Q: The target is a LysR family transcriptional regulator from Mailhella.

Target sequence: MKIPVKVRYRLWLECENEYVFGNGVAALLLGVEELGSLKKAAESLDMPYRGAWGRIHKAEKALGIALLDRPSDRQKGVTLTEDGRRLLEFFQRVDGQCGDHLARCLEEENPEYFEIDGIGH

Starting binder: MSSLYRVLRLRLYFRGRLRVAVQVRASNGSARDFVDAALDELFAAARRAERATDTPDIDIEIRRR

Folding the sequences together gives this model.
Amino acid sequence: MKIPVKVRYRLWLECENEYVFGNGVAALLLGVEELGSLKKAAESLDMPYRGAWGRIHKAEKALGIALLDRPSDRQKGVTLTEDGRRLLEFFQRVDGQCGDHLARCLEEENPEYFEIDGIGH
Amino acid sequence: MSSLYRVLRLRLYFRGRLRVAVQVRASNGSARDFVDAALDELFAAARRAERATDTPDIDIEIRRR
């Protein structure tokens, strides 16, 4: 009889042992990229707008880089900086590699008495 | 059946300033050693990838709870 096992993982970035960039910040940046607005991104994630700015600012301060570009023309939307896009792409790449490789290891090294019923966040 | 937390932190430095941390959980405690073995393979693969690719600024630091 095989024992069902679900495996979940979480990946995040730390600076000086502090959490600075994880799934929450990544989702905000993706939302800004899709919607052109941090307010809209935060709303789509059921996150208070002020809290979304707080997370972005905390990450920017800890990293010493800007993640969002706020043009001088207030009528234009917010966009990711080049550093913000590169960091988001780095995070997504590492997260994907982690998930894919973990799934492969669990399948290839699985003793016959476990049934892996899923891997994800 | 109960959920089990196993925390294994993999720390990768991005450009010498960042650590990448990974926490892995399994839904069944009887799978703990199996999941730990898979985590060891993940770390080994990450170390090989760092040495073999254009991402030389990723350092791996393992922290267990």

A: Every structure and outcome here is computed; none comes from an experiment.

Q: What do the binder edits Leu18Ile, Val20Leu, Ala37Arg and Ile60Gln do?

A: Together they give a predicted gain and become the parent sequence. In a loop, Ile18 nestles against the target's Leu13, Cys15 and Leu63, which leucine only grazed. Arg37, on the first helix, adds a salt bridge to target Glu109. Leu20 keeps target Leu13 but loses Leu11 and Val94, and position 60 stays clear. Better hydrophobic fit and charge pairing may both help.

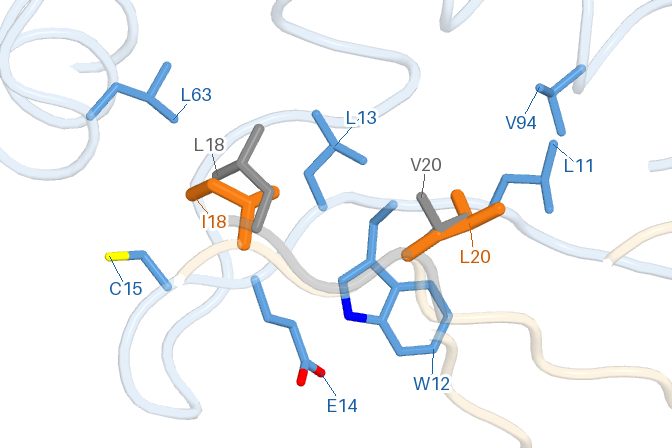
Val20Leu and Leu18Ile near target Leu13, Cys15 and Leu63, with old side chains gray, new ones orange and target residues blue. Only one of the repeated predictions is pictured each time, with dashes for its possible hydrogen bonds; the description keeps to bonds found in a majority of the models.

Q: How about Arg25Glu, Ala26Ser, Ala31Asn and Ala49Ser?

A: This design is inferior by the score. Glu25 preserves the backbone bond to target Arg8, and position 26 remains marginal. The helix alanines 31 and 49 lay against the target's Phe114 and Phe90; their polar replacements lose those contacts, a plausible cost.

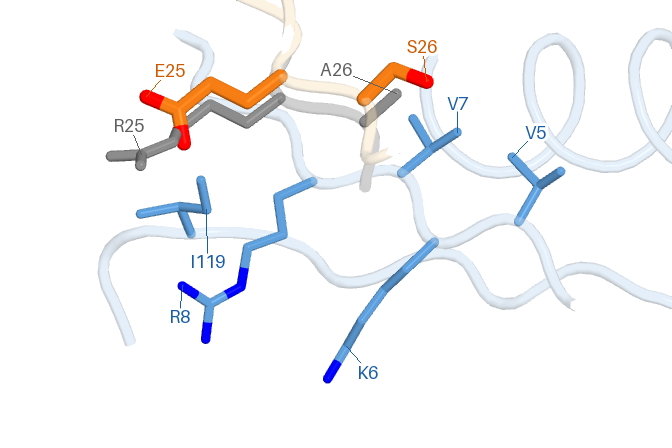
Arg25Glu and Ala26Ser beside target Lys6, Val7 and Arg8.

Q: And Ile18Asn, Ala31Arg, Leu39Ala and Ala49Leu?

A: The predicted loss is large, and the model cannot place the binder reliably. Asn18 puts a polar group where isoleucine met a hydrophobic patch, while larger residues at 31 and 49 may crowd the target's phenylalanines. Leu39 had no lasting target contact.

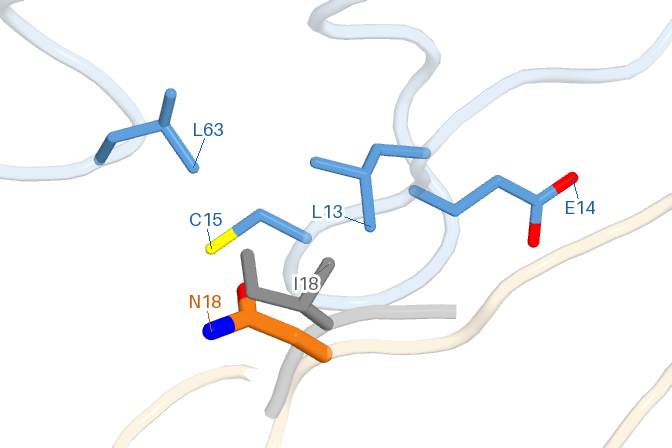
Ile18Asn with target Leu13, Cys15 and Leu63.

Q: What follows from Ser2Pro, Gln23Glu, Ser27Arg and Phe34Val?

A: Binding is less likely, by the model. Arg27 gives up serine's hydrogen bonds to target Lys6, perhaps loosening the end of the paired strand. Val34 trades the target's Asn110 and Phe114 for Cys105. Glu23 keeps glutamine's contacts, and position 2 stays off the interface.

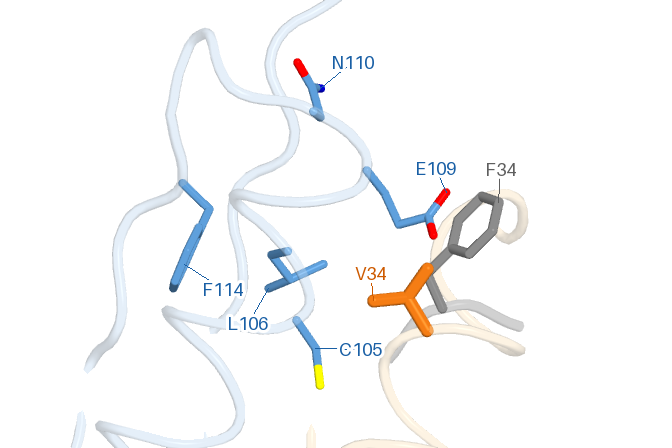
Phe34Val among target Cys105, Leu106, Glu109 and Phe114.

Q: What about Leu10Phe, Phe14Lys, Val24Phe and Leu42Asn?

A: The result is far inferior by the score, with no dependable complex. Phe14 covered the target's Leu63 and Ile65, and Leu42 touched its Cys98, so charged or polar replacements probably suit them poorly. The added rings at 10 and 24 might also fit badly.

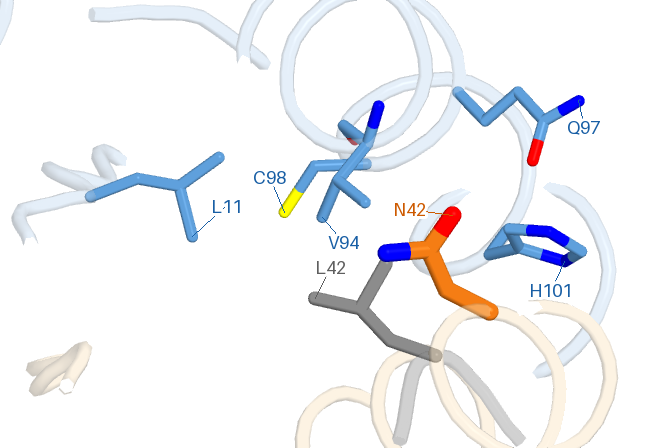
Leu42Asn, laid onto the parent's pose, near target Val94, Cys98 and His101.

Q: How do Ala21Val and Gln23Glu fare?

A: They bring a predicted loss. Both strand positions keep their backbone bonds, to target Trp12 and Arg10 respectively, but the binder shifts. Its Tyr5 leaves the target's Trp12 and Glu14, and its Leu10 leaves Phe90. Either edit could be responsible.

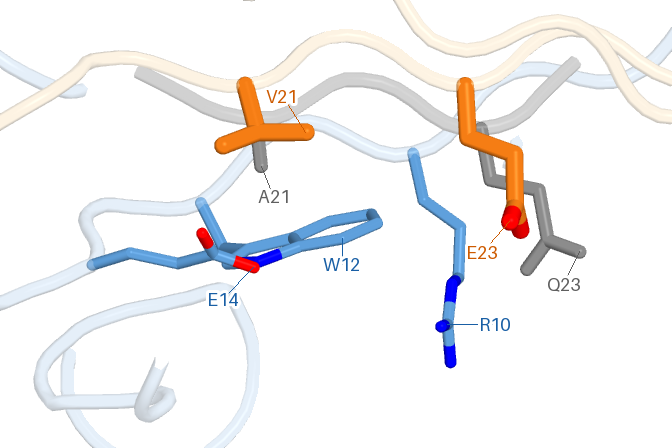
Ala21Val and Gln23Glu opposite target Arg10, Trp12 and Glu14.

Q: And Val7Ile with Gln23Glu?

A: By the model, this pair is less likely to bind. Position 7 only brushes target Glu14 either way, and Glu23 retains its partners. Binder Glu41 slips off target Cys105, but the contacts offer no clear explanation.

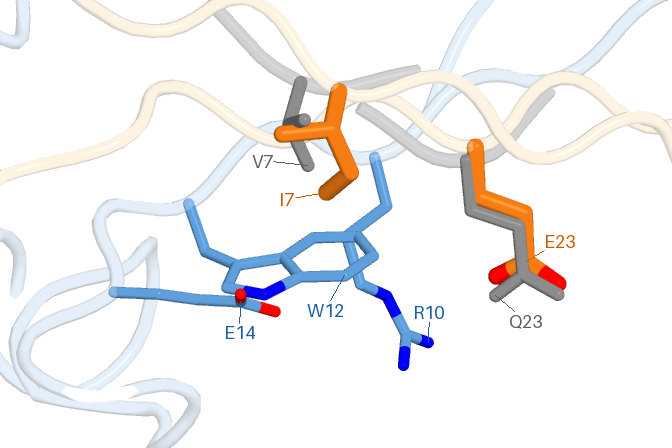
Gln23Glu and Val7Ile near target Arg10, Trp12 and Glu14.

Q: What happens with Tyr5Val, Glu41Asn, Ala46Asp and Thr53Val?

A: The design is inferior by the score. Val5 loses tyrosine's contact with target Trp12 and hydrogen bond to Glu14. Asp46 abandons target Val94, a nonpolar neighbor that presumably disfavors charge. Asn41 swaps target Cys105 for a hydrogen bond to Glu109, while position 53 was already peripheral.

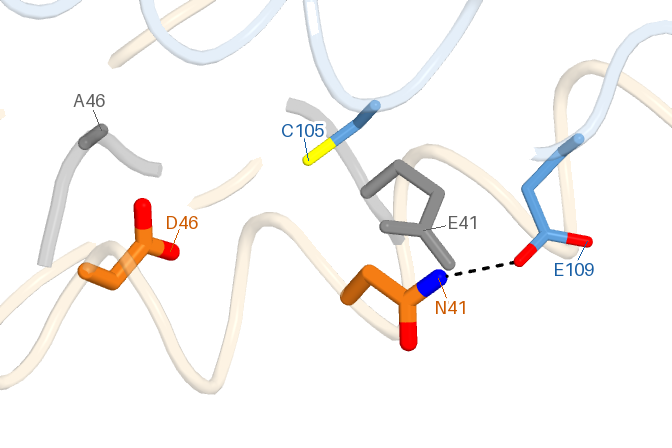
Glu41Asn and Ala46Asp, with the old binder laid onto the new pose, and target Cys105 and Glu109.

Q: How about Leu10Tyr, Arg25Lys, Ala49Lys and Glu50Ser?

A: A loss is predicted. Positions 10 and 49 both let go of target Phe90, and position 50 no longer skims it, so poorer coverage of that ring may be the cause. Lys25 maintains the backbone bond to target Arg8.

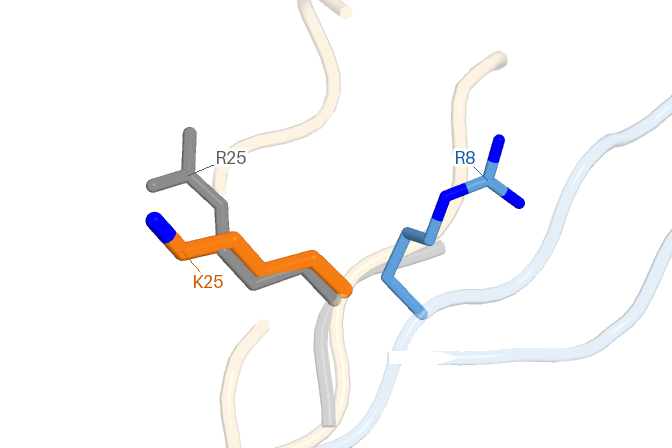
Arg25Lys beside target Arg8.

Q: And Gln23Glu with Val35Ala?

A: The model rates it less likely to bind. Glu23 again keeps its contacts, and position 35 touches the target only lightly. However, binder Ala38 leaves target Leu102 and Arg37 loses its salt bridge, suggesting the helix sits differently.

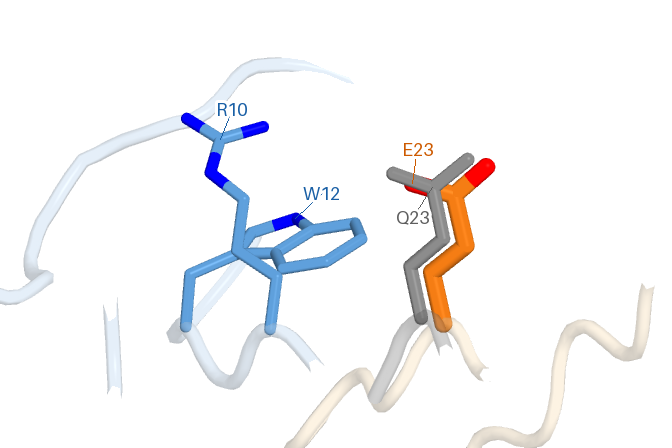
Gln23Glu with target Arg10 and Trp12.

Q: What do Arg17Gly and Ser30Arg do?

A: This design is superior by the score and becomes the parent sequence. The edited positions' contacts don't explain why: 17 still skirts the target, and 30 still meets its Phe114. Elsewhere, binder Arg15 gains a hydrogen bond to the backbone of target Ala62 and a contact with Leu63, perhaps because glycine lets the loop adjust.

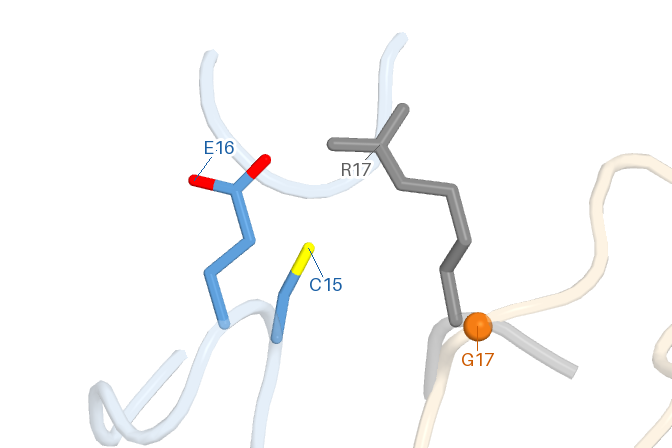
Arg17Gly near target Cys15 and Glu16.

Q: What about Leu12Tyr, Tyr13Gly, Ala31Ile and Glu50Ala?

A: Binding is much less likely, by the model, which finds no convincing arrangement. Gly13 removes the tyrosine that hydrogen-bonded to target Asp83 and leaned on Arg86. Ile31 may be too bulky beside target Phe114. Positions 12 and 50 had only glancing contacts.

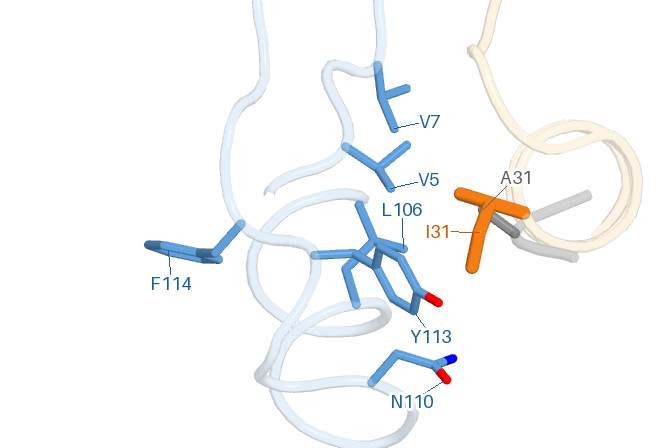
Ala31Ile among target Val5, Val7, Leu106 and Phe114.

Q: And Leu10Gly, Arg15Ile, Phe34Leu and Arg37Gly?

A: They give a large predicted loss, leaving the binder's placement uncertain. The side chains that met the target's Phe90, Ala62 and Glu109 from positions 10, 15 and 37 are gone, and 34 shrinks. Glycines may also destabilize the binder's strand and helix.

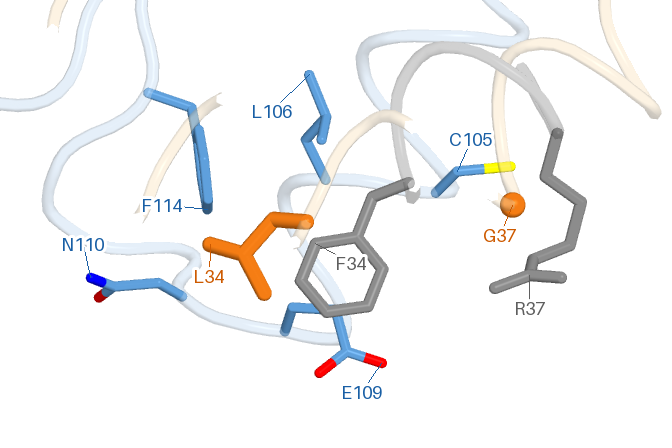
Phe34Leu and Arg37Gly near target Leu106, Glu109 and Phe114.

Q: How do Leu8Ala, Arg19Val, Asn28Ser and Phe34Val fare?

A: A gain is predicted, making this the parent sequence. Val19, a good strand former, keeps the backbone bond to target Glu14, while binder Arg9 takes over the salt bridge. Val34 fits against the target's Cys105, Leu106 and Glu109, and binder Arg37 gains a bridge to target Glu108. Ser28 releases target Phe114; position 8 makes no contact. Phe34Val also appeared in an inferior design, so its own effect is unresolved.

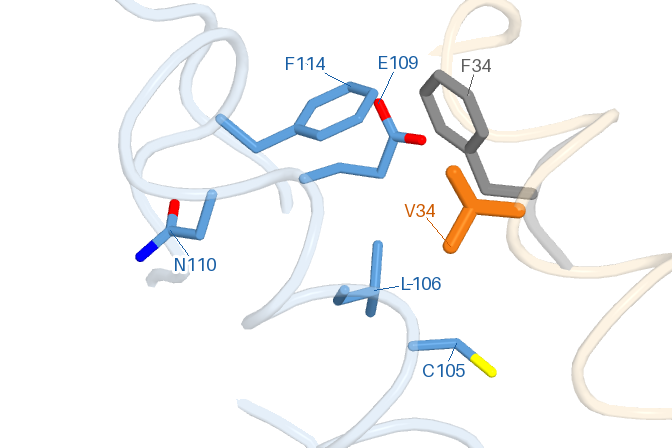
Phe34Val beside target Cys105, Leu106 and Glu109.

Q: What about Val22Ala and Gln23Glu?

A: By the score, this is far inferior. Ala22 hardly reaches target Leu11, which valine covered, probably leaving a hydrophobic gap. The binder's Arg9 and Arg37 also lose bridges to target Glu14 and Glu108. Glu23 keeps its contacts; it accompanies a loss each time, but never appears alone.

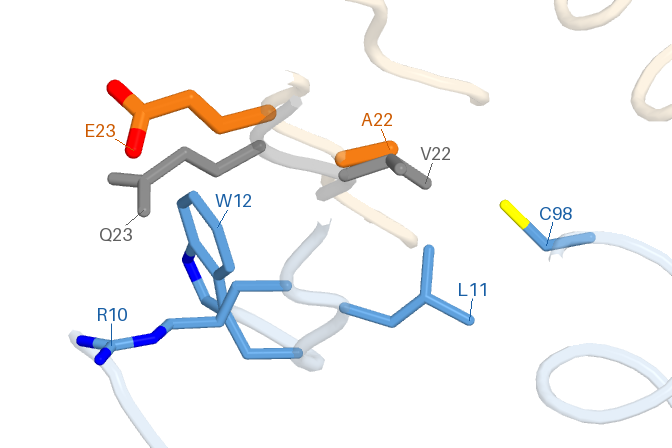
Gln23Glu and Val22Ala opposite target Arg10, Leu11 and Trp12.

Q: And Ala26Tyr, Ser27Ala, Leu42Gly and Ala46Ile?

A: The predicted loss is large, with no trustworthy complex. Gly42 removes a leucine that lay among the target's Val94, Gln97, Cys98 and His101. Ala27 lacks the hydroxyl that could bond to target Lys6's backbone, and larger residues at 26 and 46 may not fit.

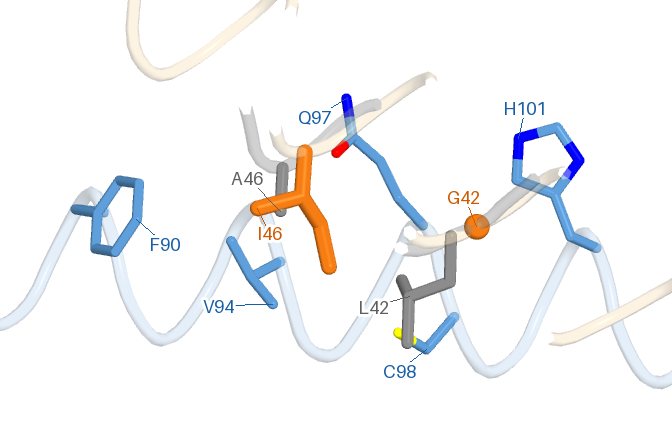
Leu42Gly and Ala46Ile near target Val94, Cys98 and His101.

Q: Which design is best overall?

A: The one combining Leu18Ile, Val20Leu, Ala37Arg, Ile60Gln, Arg17Gly, Ser30Arg, Leu8Ala, Arg19Val, Asn28Ser and Phe34Val. It is far superior to the start by the score, with a confidently predicted interface.

Final sequence: MSSLYRVARLRLYFRGGIVLAVQVRASSGRARDVVDRALDELFAAARRAERATDTPDIDQEIRRR

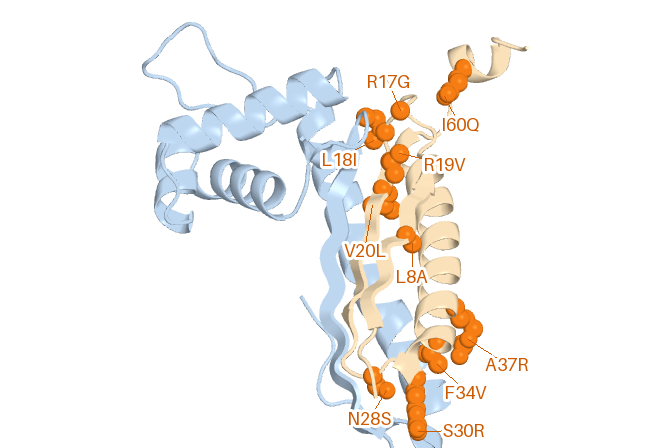
The final complex, with the target pale blue, the binder pale orange and side chains that differ from the start as orange spheres.

Q: What does this target want from a binder?

A: The predictions favor a strand that pairs, through binder positions 19, 21, 23, 25 and 27, with the target's backbone from Glu14 to Lys6, keeping glutamine at 23 and serine at 27. They favor hydrophobic side chains at binder 18, 20 and 22 over the target's Leu63, Leu13 and Leu11.

Along the binder's helix, they favor leucine at 42 and alanines at 31, 46 and 49, facing the target's Phe114, Val94 and Phe90. Arginines at binder 9 and 37 complement the target's Glu14, Glu108 and Glu109.

They disfavor polar or bulky replacements for those alanines, smaller or polar residues at 22 and 42, and glutamate at 23. Since edits always came in groups, each single-position preference remains an inference.